Biochemist: A methionine sits midway along a helix of our target, the Neorickettsia tRNA threonylcarbamoyladenosine biosynthesis protein TsaE. That helix and a neighbouring strand form the site for an 87-residue minibinder.

The target is: MEIKYALDEINQVARMIVSILNGKRTILLRGELGAGKTHLSAEIIRCLFVKMDLVVRSPTYSIVNIYRSDGYDIAHLDLYRVKSTEELYELGLQEILKNYFCLIEWPEVMKNSFINASEVLHITIAVIGDDKRILHLN

The starting binder is: NERAKRAIVEEGVGMWKFLMKSMDVPASEEVAEAIRKLSKKLVHGKISVEKYKKDGEKAVEKVYGGLKDAFEAFYVVKDMLVEALNQ

The predicted pose of the binder on its target:
Amino acid sequence: MEIKYALDEINQVARMIVSILNGKRTILLRGELGAGKTHLSAEIIRCLFVKMDLVVRSPTYSIVNIYRSDGYDIAHLDLYRVKSTEELYELGLQEILKNYFCLIEWPEVMKNSFINASEVLHITIAVIGDDKRILHLN
Amino acid sequence: NERAKRAIVEEGVGMWKFLMKSMDVPASEEVAEAIRKLSKKLVHGKISVEKYKKDGEKAVEKVYGGLKDAFEAFYVVKDMLVEALNQ
């Protein structure tokens, strides 16, 4: 599925994504630097908590940010700075994938051994203009 | 409650219009209105999810024929409504 959107439409994009998860527990989010991955990730997290005033900070430096609510836990990851599978193991990624809903930016370092195809939604953002994006979902 | 049901219905219609625009397909007001009416029946328990799907598919096909993007947009709206009703 391919969706064109303006940046001011991001809430509707996030609502659509949440509605099609269908029990999937992991989102793998790809796109070039500056495509808006963290912006979309933040909006998805707000939709999952039904809390639009939640402050979501980029996990680029922390690698993992955890958000907890009554009965719902989200791990927001940015793997851009992760260089190897050994670092993923040291992060405890397998435990994180098991115990949290995961939203993962820059997932390219992940090997197929971390990926359960039935549990994962793949999202790619491409830039097509100053405030225009294309979203690919599979 | 009735306010929540109305909000669910209008969110679904808005999402359908957004998805059609986002896929560069002109949004038919006839189909949008059919979705609104069917969604009202669904949230009030007057039709099943299966009946909603079948009648919505007929409304989409009438205007768009076999255009897959229009059916995909409708199925996203159906899934939104079903998820909202299960909460």

Structural biologist: Every structure and outcome here is computed; none comes from an assay. The binder meets the site with helices 1 and 4. Each design is made from, and compared with, the best so far, which we call the template.

Biochemist: In helix 4, D69 has no steady contact and E72 grazes target M1. Should I expect D69Q with E72F to change binding?

Structural biologist: Yes, greatly for the better, by prediction, so this becomes the template. Q69 brushes M1, while F72 covers target M1, I3, M16 and I20, and binder M23 now reaches M1. The ring probably suits this hydrophobic patch better than a charge, though the mutations are not separated.

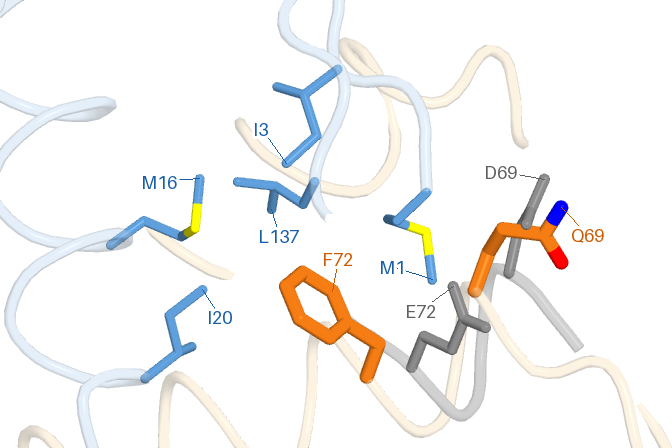
D69Q and E72F (old side chains gray, new orange) beside target M1, I3, M16 and I20 (blue). These views use one predicted model apiece and draw its polar contacts as dashes; a bond that most other predictions lack is treated as absent in the text.

Biochemist: E11, in helix 1, forms a salt bridge with target R15. Briefly, what is the expected effect of E11Y?

Structural biologist: It is expected to diminish binding. Tyrosine lies against R15 and hydrogen bonds to it, which apparently does not repay the lost charge pairing.

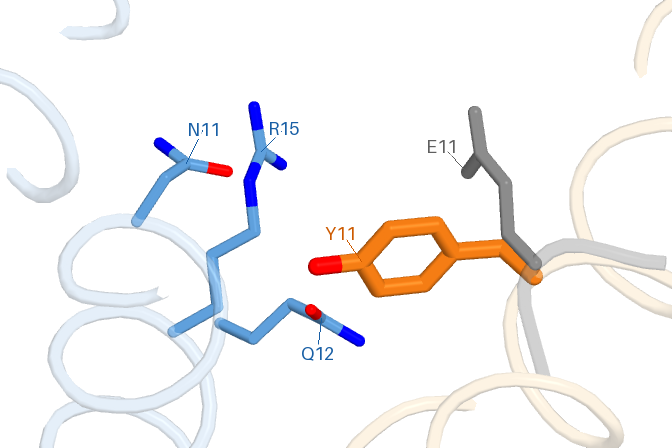
E11Y beside target N11, Q12 and R15.

Biochemist: In helix 1, L19 rests on target M16, while S22 touches target I3 and hydrogen bonds to the backbone of K4. Will the target be bound less tightly after L19E with S22D?

Structural biologist: Yes, far less tightly, the prediction says. No reliable pose emerges. Carboxylates plausibly suit neither a methionine surface nor a backbone carbonyl, but either mutation could be responsible.

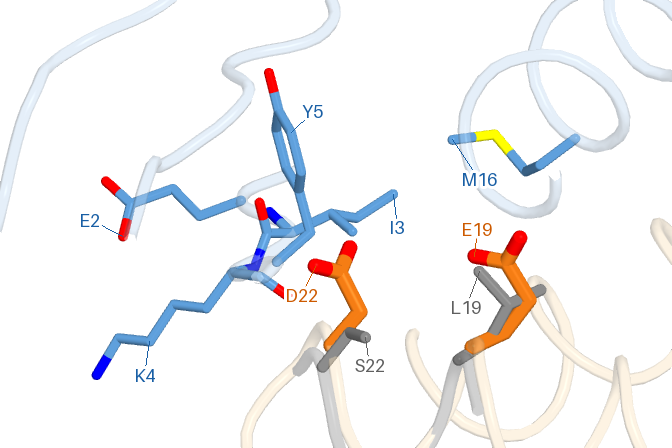
L19E and S22D laid onto the template's pose, near target I3, K4 and M16.

Biochemist: F18, in helix 1, lies against target E9, Q12 and V13. I'm curious whether F18M holds the target more firmly than the template does.

Structural biologist: No, much less firmly, as modelled. Methionine keeps only Q12, and binder D24 loses its packing with target K4. A flexible chain probably cannot fill the ring's space.

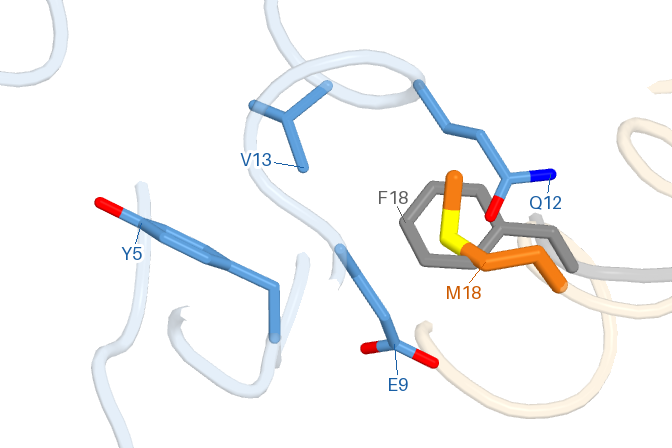
F18M beside target Y5, E9, Q12 and V13.

Biochemist: A84, in helix 4, makes no lasting target contact. Is it correct that A84W outperforms the template?

Structural biologist: No, predicted binding is on par, and the template stays. Tryptophan finds no steady partner either. Binder M15 gains target R15, while D24 and F72 lose packing with target K4 and I20 respectively, to no evident net effect.

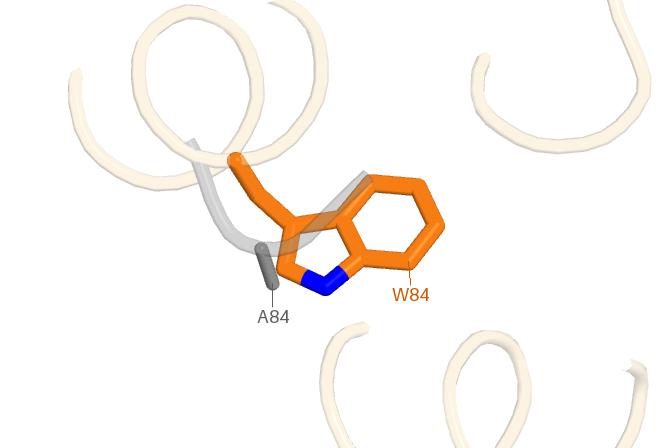
A84W, with no target residue close enough to draw.

Biochemist: Y52, in helix 3, has no steady contact, and Q69 skims target M1. Should Y52F with Q69E leave binding intact, or change it?

Structural biologist: Leave it intact, by prediction, and neither is kept. F52 stays out of contact and E69 still skims M1, although F72 gains target L137. Both positions seem peripheral.

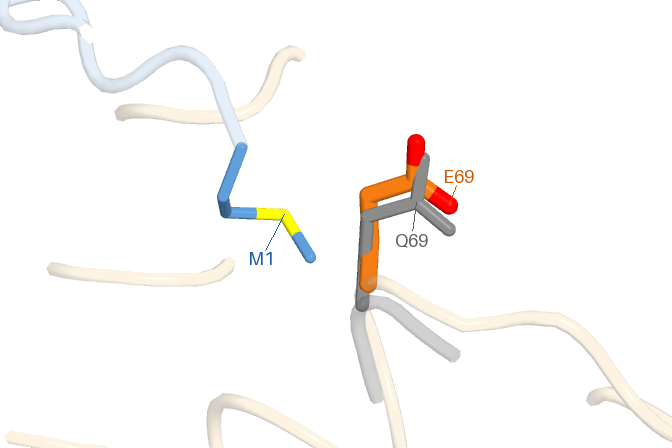
Q69E beside target M1.

Biochemist: S22 holds the backbone of target K4, and D24, in a loop, pairs with that lysine's charge. What is the short answer on S22Q with D24H?

Structural biologist: Binding is expected to fall sharply. The binder cannot be placed with confidence. Glutamine may be too long to fit beside the strand, and histidine gives up the negative charge, but their shares are unknown.

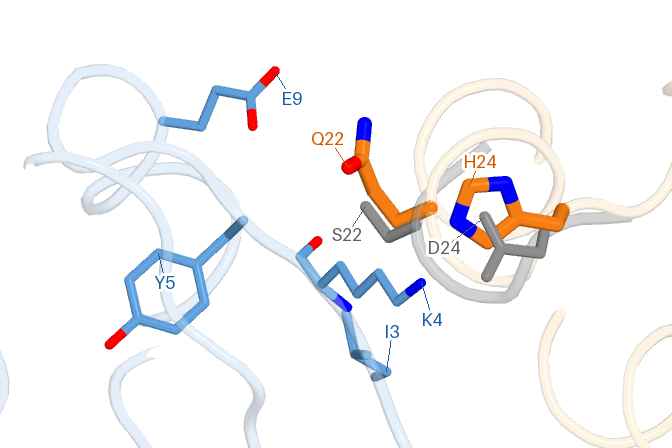
S22Q and D24H near target I3, K4, Y5 and E9.

Biochemist: F18 contacts target E9, Q12 and V13, and F72 covers the hydrophobic patch. Will binding be looser after F18R with F72L?

Structural biologist: Yes, far looser, as computed. There is no dependable pose to inspect. Losing both rings probably removes much packing, though this pair cannot show which matters more.

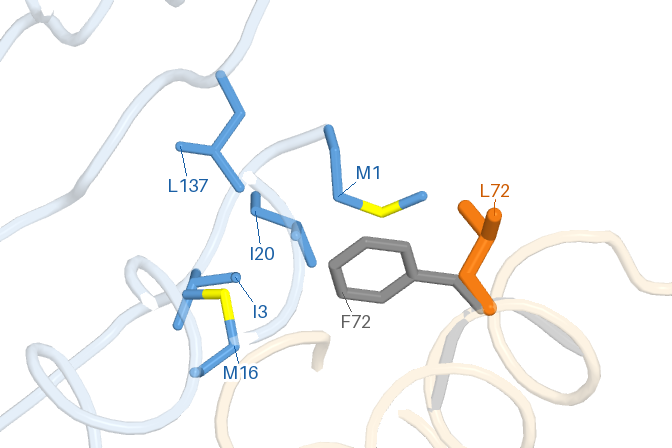
F72L laid onto the template's pose, near target M1, I3, M16 and I20.

Biochemist: L19 leans on target M16. Does L19K alone give a firmer hold?

Structural biologist: No, the predicted hold is much weaker, and the pose is uncertain. Both designs with a charge here fare badly, suggesting that M16 needs a nonpolar neighbour.

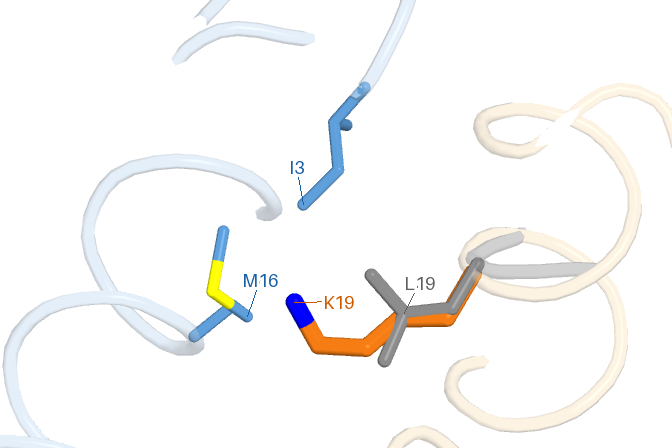
L19K laid onto the template's pose, near target I3 and M16.

Biochemist: F18 sits against the target helix, and M80, in helix 4, just reaches target R15 and S19. Would F18R with M80T outperform the template?

Structural biologist: No, it is predicted to underperform badly, with no trustworthy pose. I suspect the lost ring, since M80 touches so little, but the pair does not establish that.

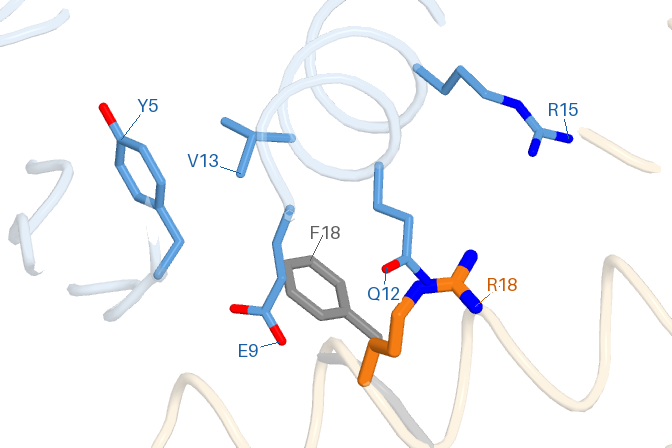
F18R laid onto the template's pose, near target E9, Q12, V13 and R15.

Biochemist: F18Y adds a hydroxyl to the ring contacting target E9, Q12 and V13. Should I expect binding to change?

Structural biologist: Yes, expect it to be much worse. Tyrosine hydrogen bonds to E9 and still touches Q12, but loses V13. Binder K21 loses its salt bridge to E9, and F72 loses target I20. Accommodating the hydroxyl may displace the ring.

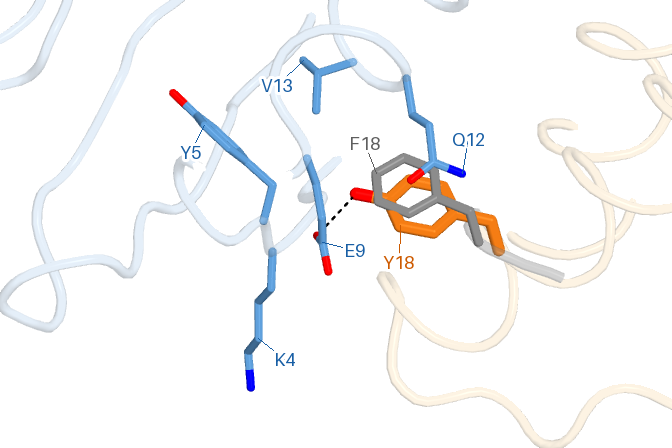
F18Y beside target Y5, E9, Q12 and V13.

Biochemist: V76, in helix 4, touches target M16. What effect is expected from V76R?

Structural biologist: A large loss of predicted binding. Arginine keeps M16, reaches target I20 and hydrogen bonds to S19, but binder M15 loses M16 and F72 loses target I3. Its bulk and charge probably disturb the surrounding packing.

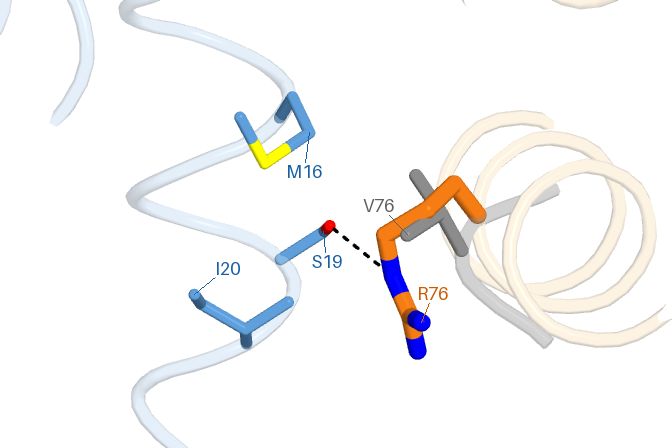
V76R beside target M16, S19 and I20.

Biochemist: Will the target be held less tightly if F18R alone replaces the ring against its E9, Q12 and V13?

Structural biologist: Yes, far less tightly, by prediction, and no convincing pose appears. This mutation could therefore account for both earlier losses involving it, although their partner mutations are not cleared.

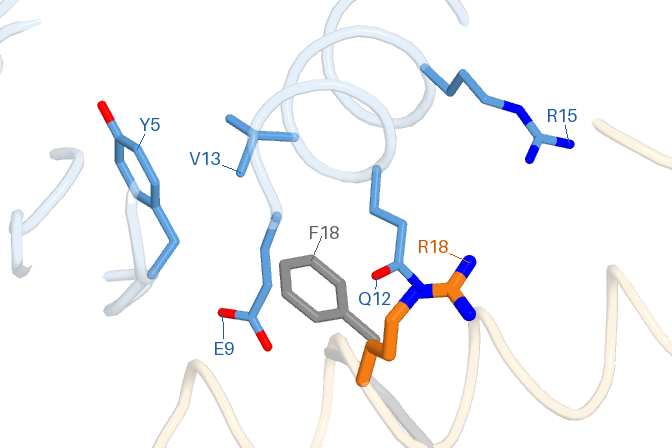
F18R alone, laid onto the template's pose, near target Y5, E9, Q12 and V13.

Biochemist: E11 pairs with target R15, and F18 meets target E9, Q12 and V13. I wonder whether E11L with F18L binds more firmly.

Structural biologist: No, much less firmly, as modelled. Its placement is unresolved. Leucine can supply neither the charge nor the broad flat ring, and either loss could contribute.

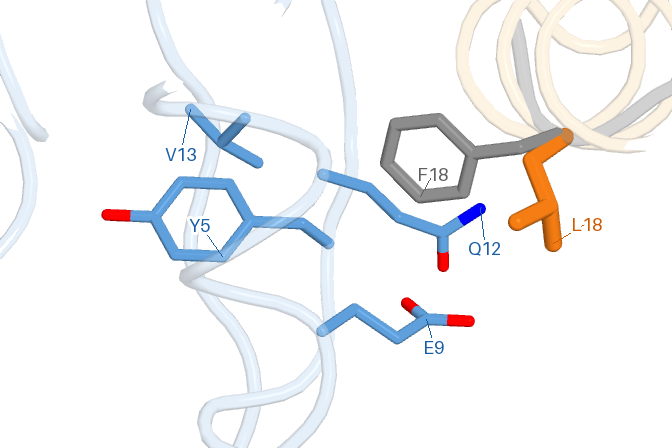
F18L laid onto the template's pose, near target Y5, E9, Q12 and V13.

Biochemist: M23, at the end of helix 1, contacts target M1. Is it fair to say M23D outperforms the template?

Structural biologist: No, it is predicted to underperform. Aspartate forms a salt bridge with target K4, binder G14 hydrogen bonds to target Q12, and F18 and L19 reach target I3. However, S22 loses its hydrogen bonds to K4, and D24 its packing there. The new contacts seem to come at the cost of a better grip on the strand.

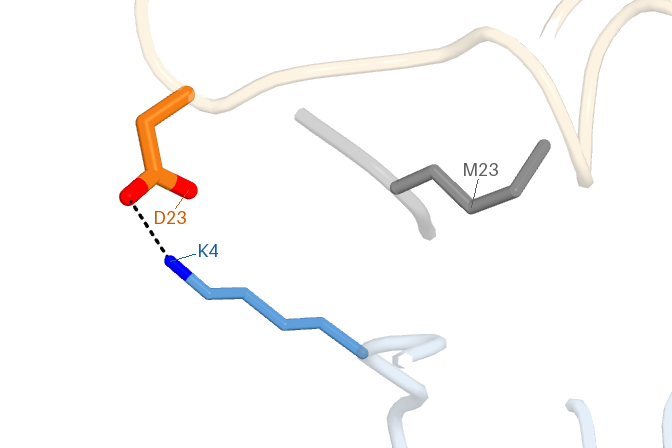
M23D beside target K4, with the old binder laid onto the new pose.

Biochemist: D79, in helix 4, lightly brushes target S19. Should D79N leave binding intact, or change it?

Structural biologist: Change it for the better, by prediction, making this the template. Asparagine settles against S19 and hydrogen bonds to its backbone, while binder Y75 gains target I20. The likely reason is that an amide can donate a hydrogen bond where a carboxylate cannot.

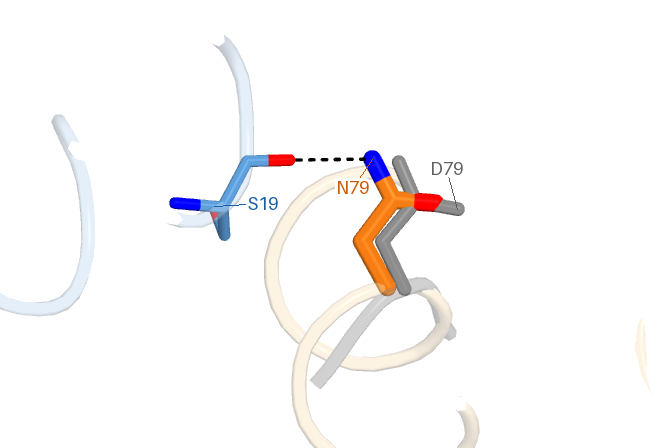
D79N beside target S19.

Biochemist: D24 pairs with target K4, and F72 spans target M1, I3, M16 and I20. What is the expected effect of D24E with F72K?

Structural biologist: Binding is expected to drop steeply. E24 preserves the salt bridge, but K72 keeps only M1, and binder M23 and Y75 lose M1 and I20 respectively. That points to the charge on the hydrophobic patch, without isolating it.

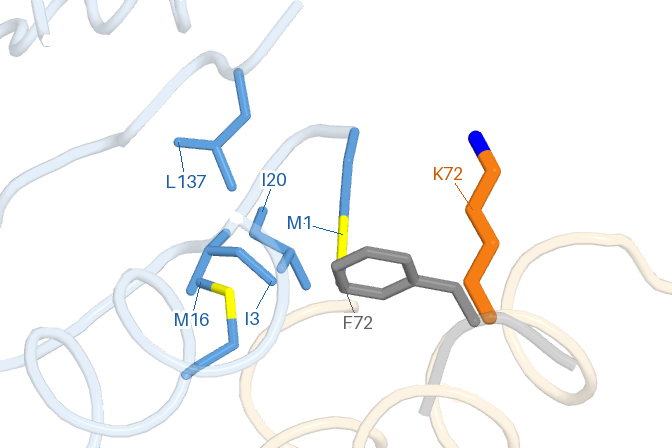
F72K beside target M1, I3, M16 and I20.

Biochemist: Which design is best overall?

Structural biologist: The one carrying D69Q, E72F and D79N, predicted to bind far better than the start, with a confidently modelled interface.

Its sequence is: NERAKRAIVEEGVGMWKFLMKSMDVPASEEVAEAIRKLSKKLVHGKISVEKYKKDGEKAVEKVYGGLKQAFFAFYVVKNMLVEALNQ

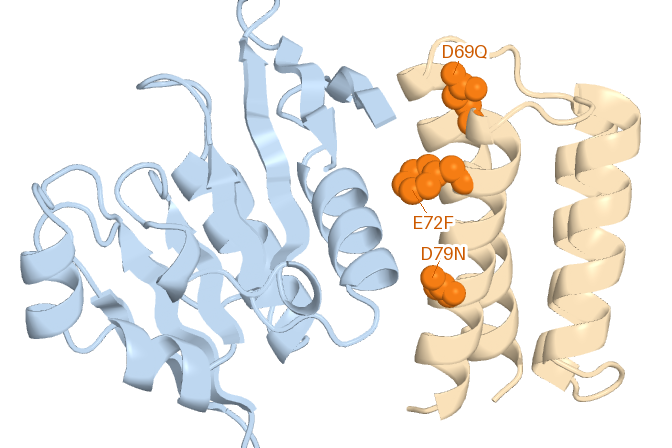
The final complex, target pale blue and binder pale orange, with side chains that differ from the start as orange spheres.

Biochemist: What does this target want from a binder?

Structural biologist: The predictions favor nonpolar cover over target M1, I3, M16 and I20, supplied by binder F72 with M15, L19, M23, Y75 and V76. At position 18 they favor phenylalanine, against target E9, Q12 and V13; even tyrosine falls well short.

Around that core, they favor S22 and N79 bonding to the target backbone, and K21 and D24 pairing with target E9 and K4. Glutamate beats tyrosine at position 11, although its salt bridge is not among the final contacts. They disfavor charges at binder positions 18, 19, 23, 76 and probably 72, and extra contacts that cost the existing packing or backbone hydrogen bonds.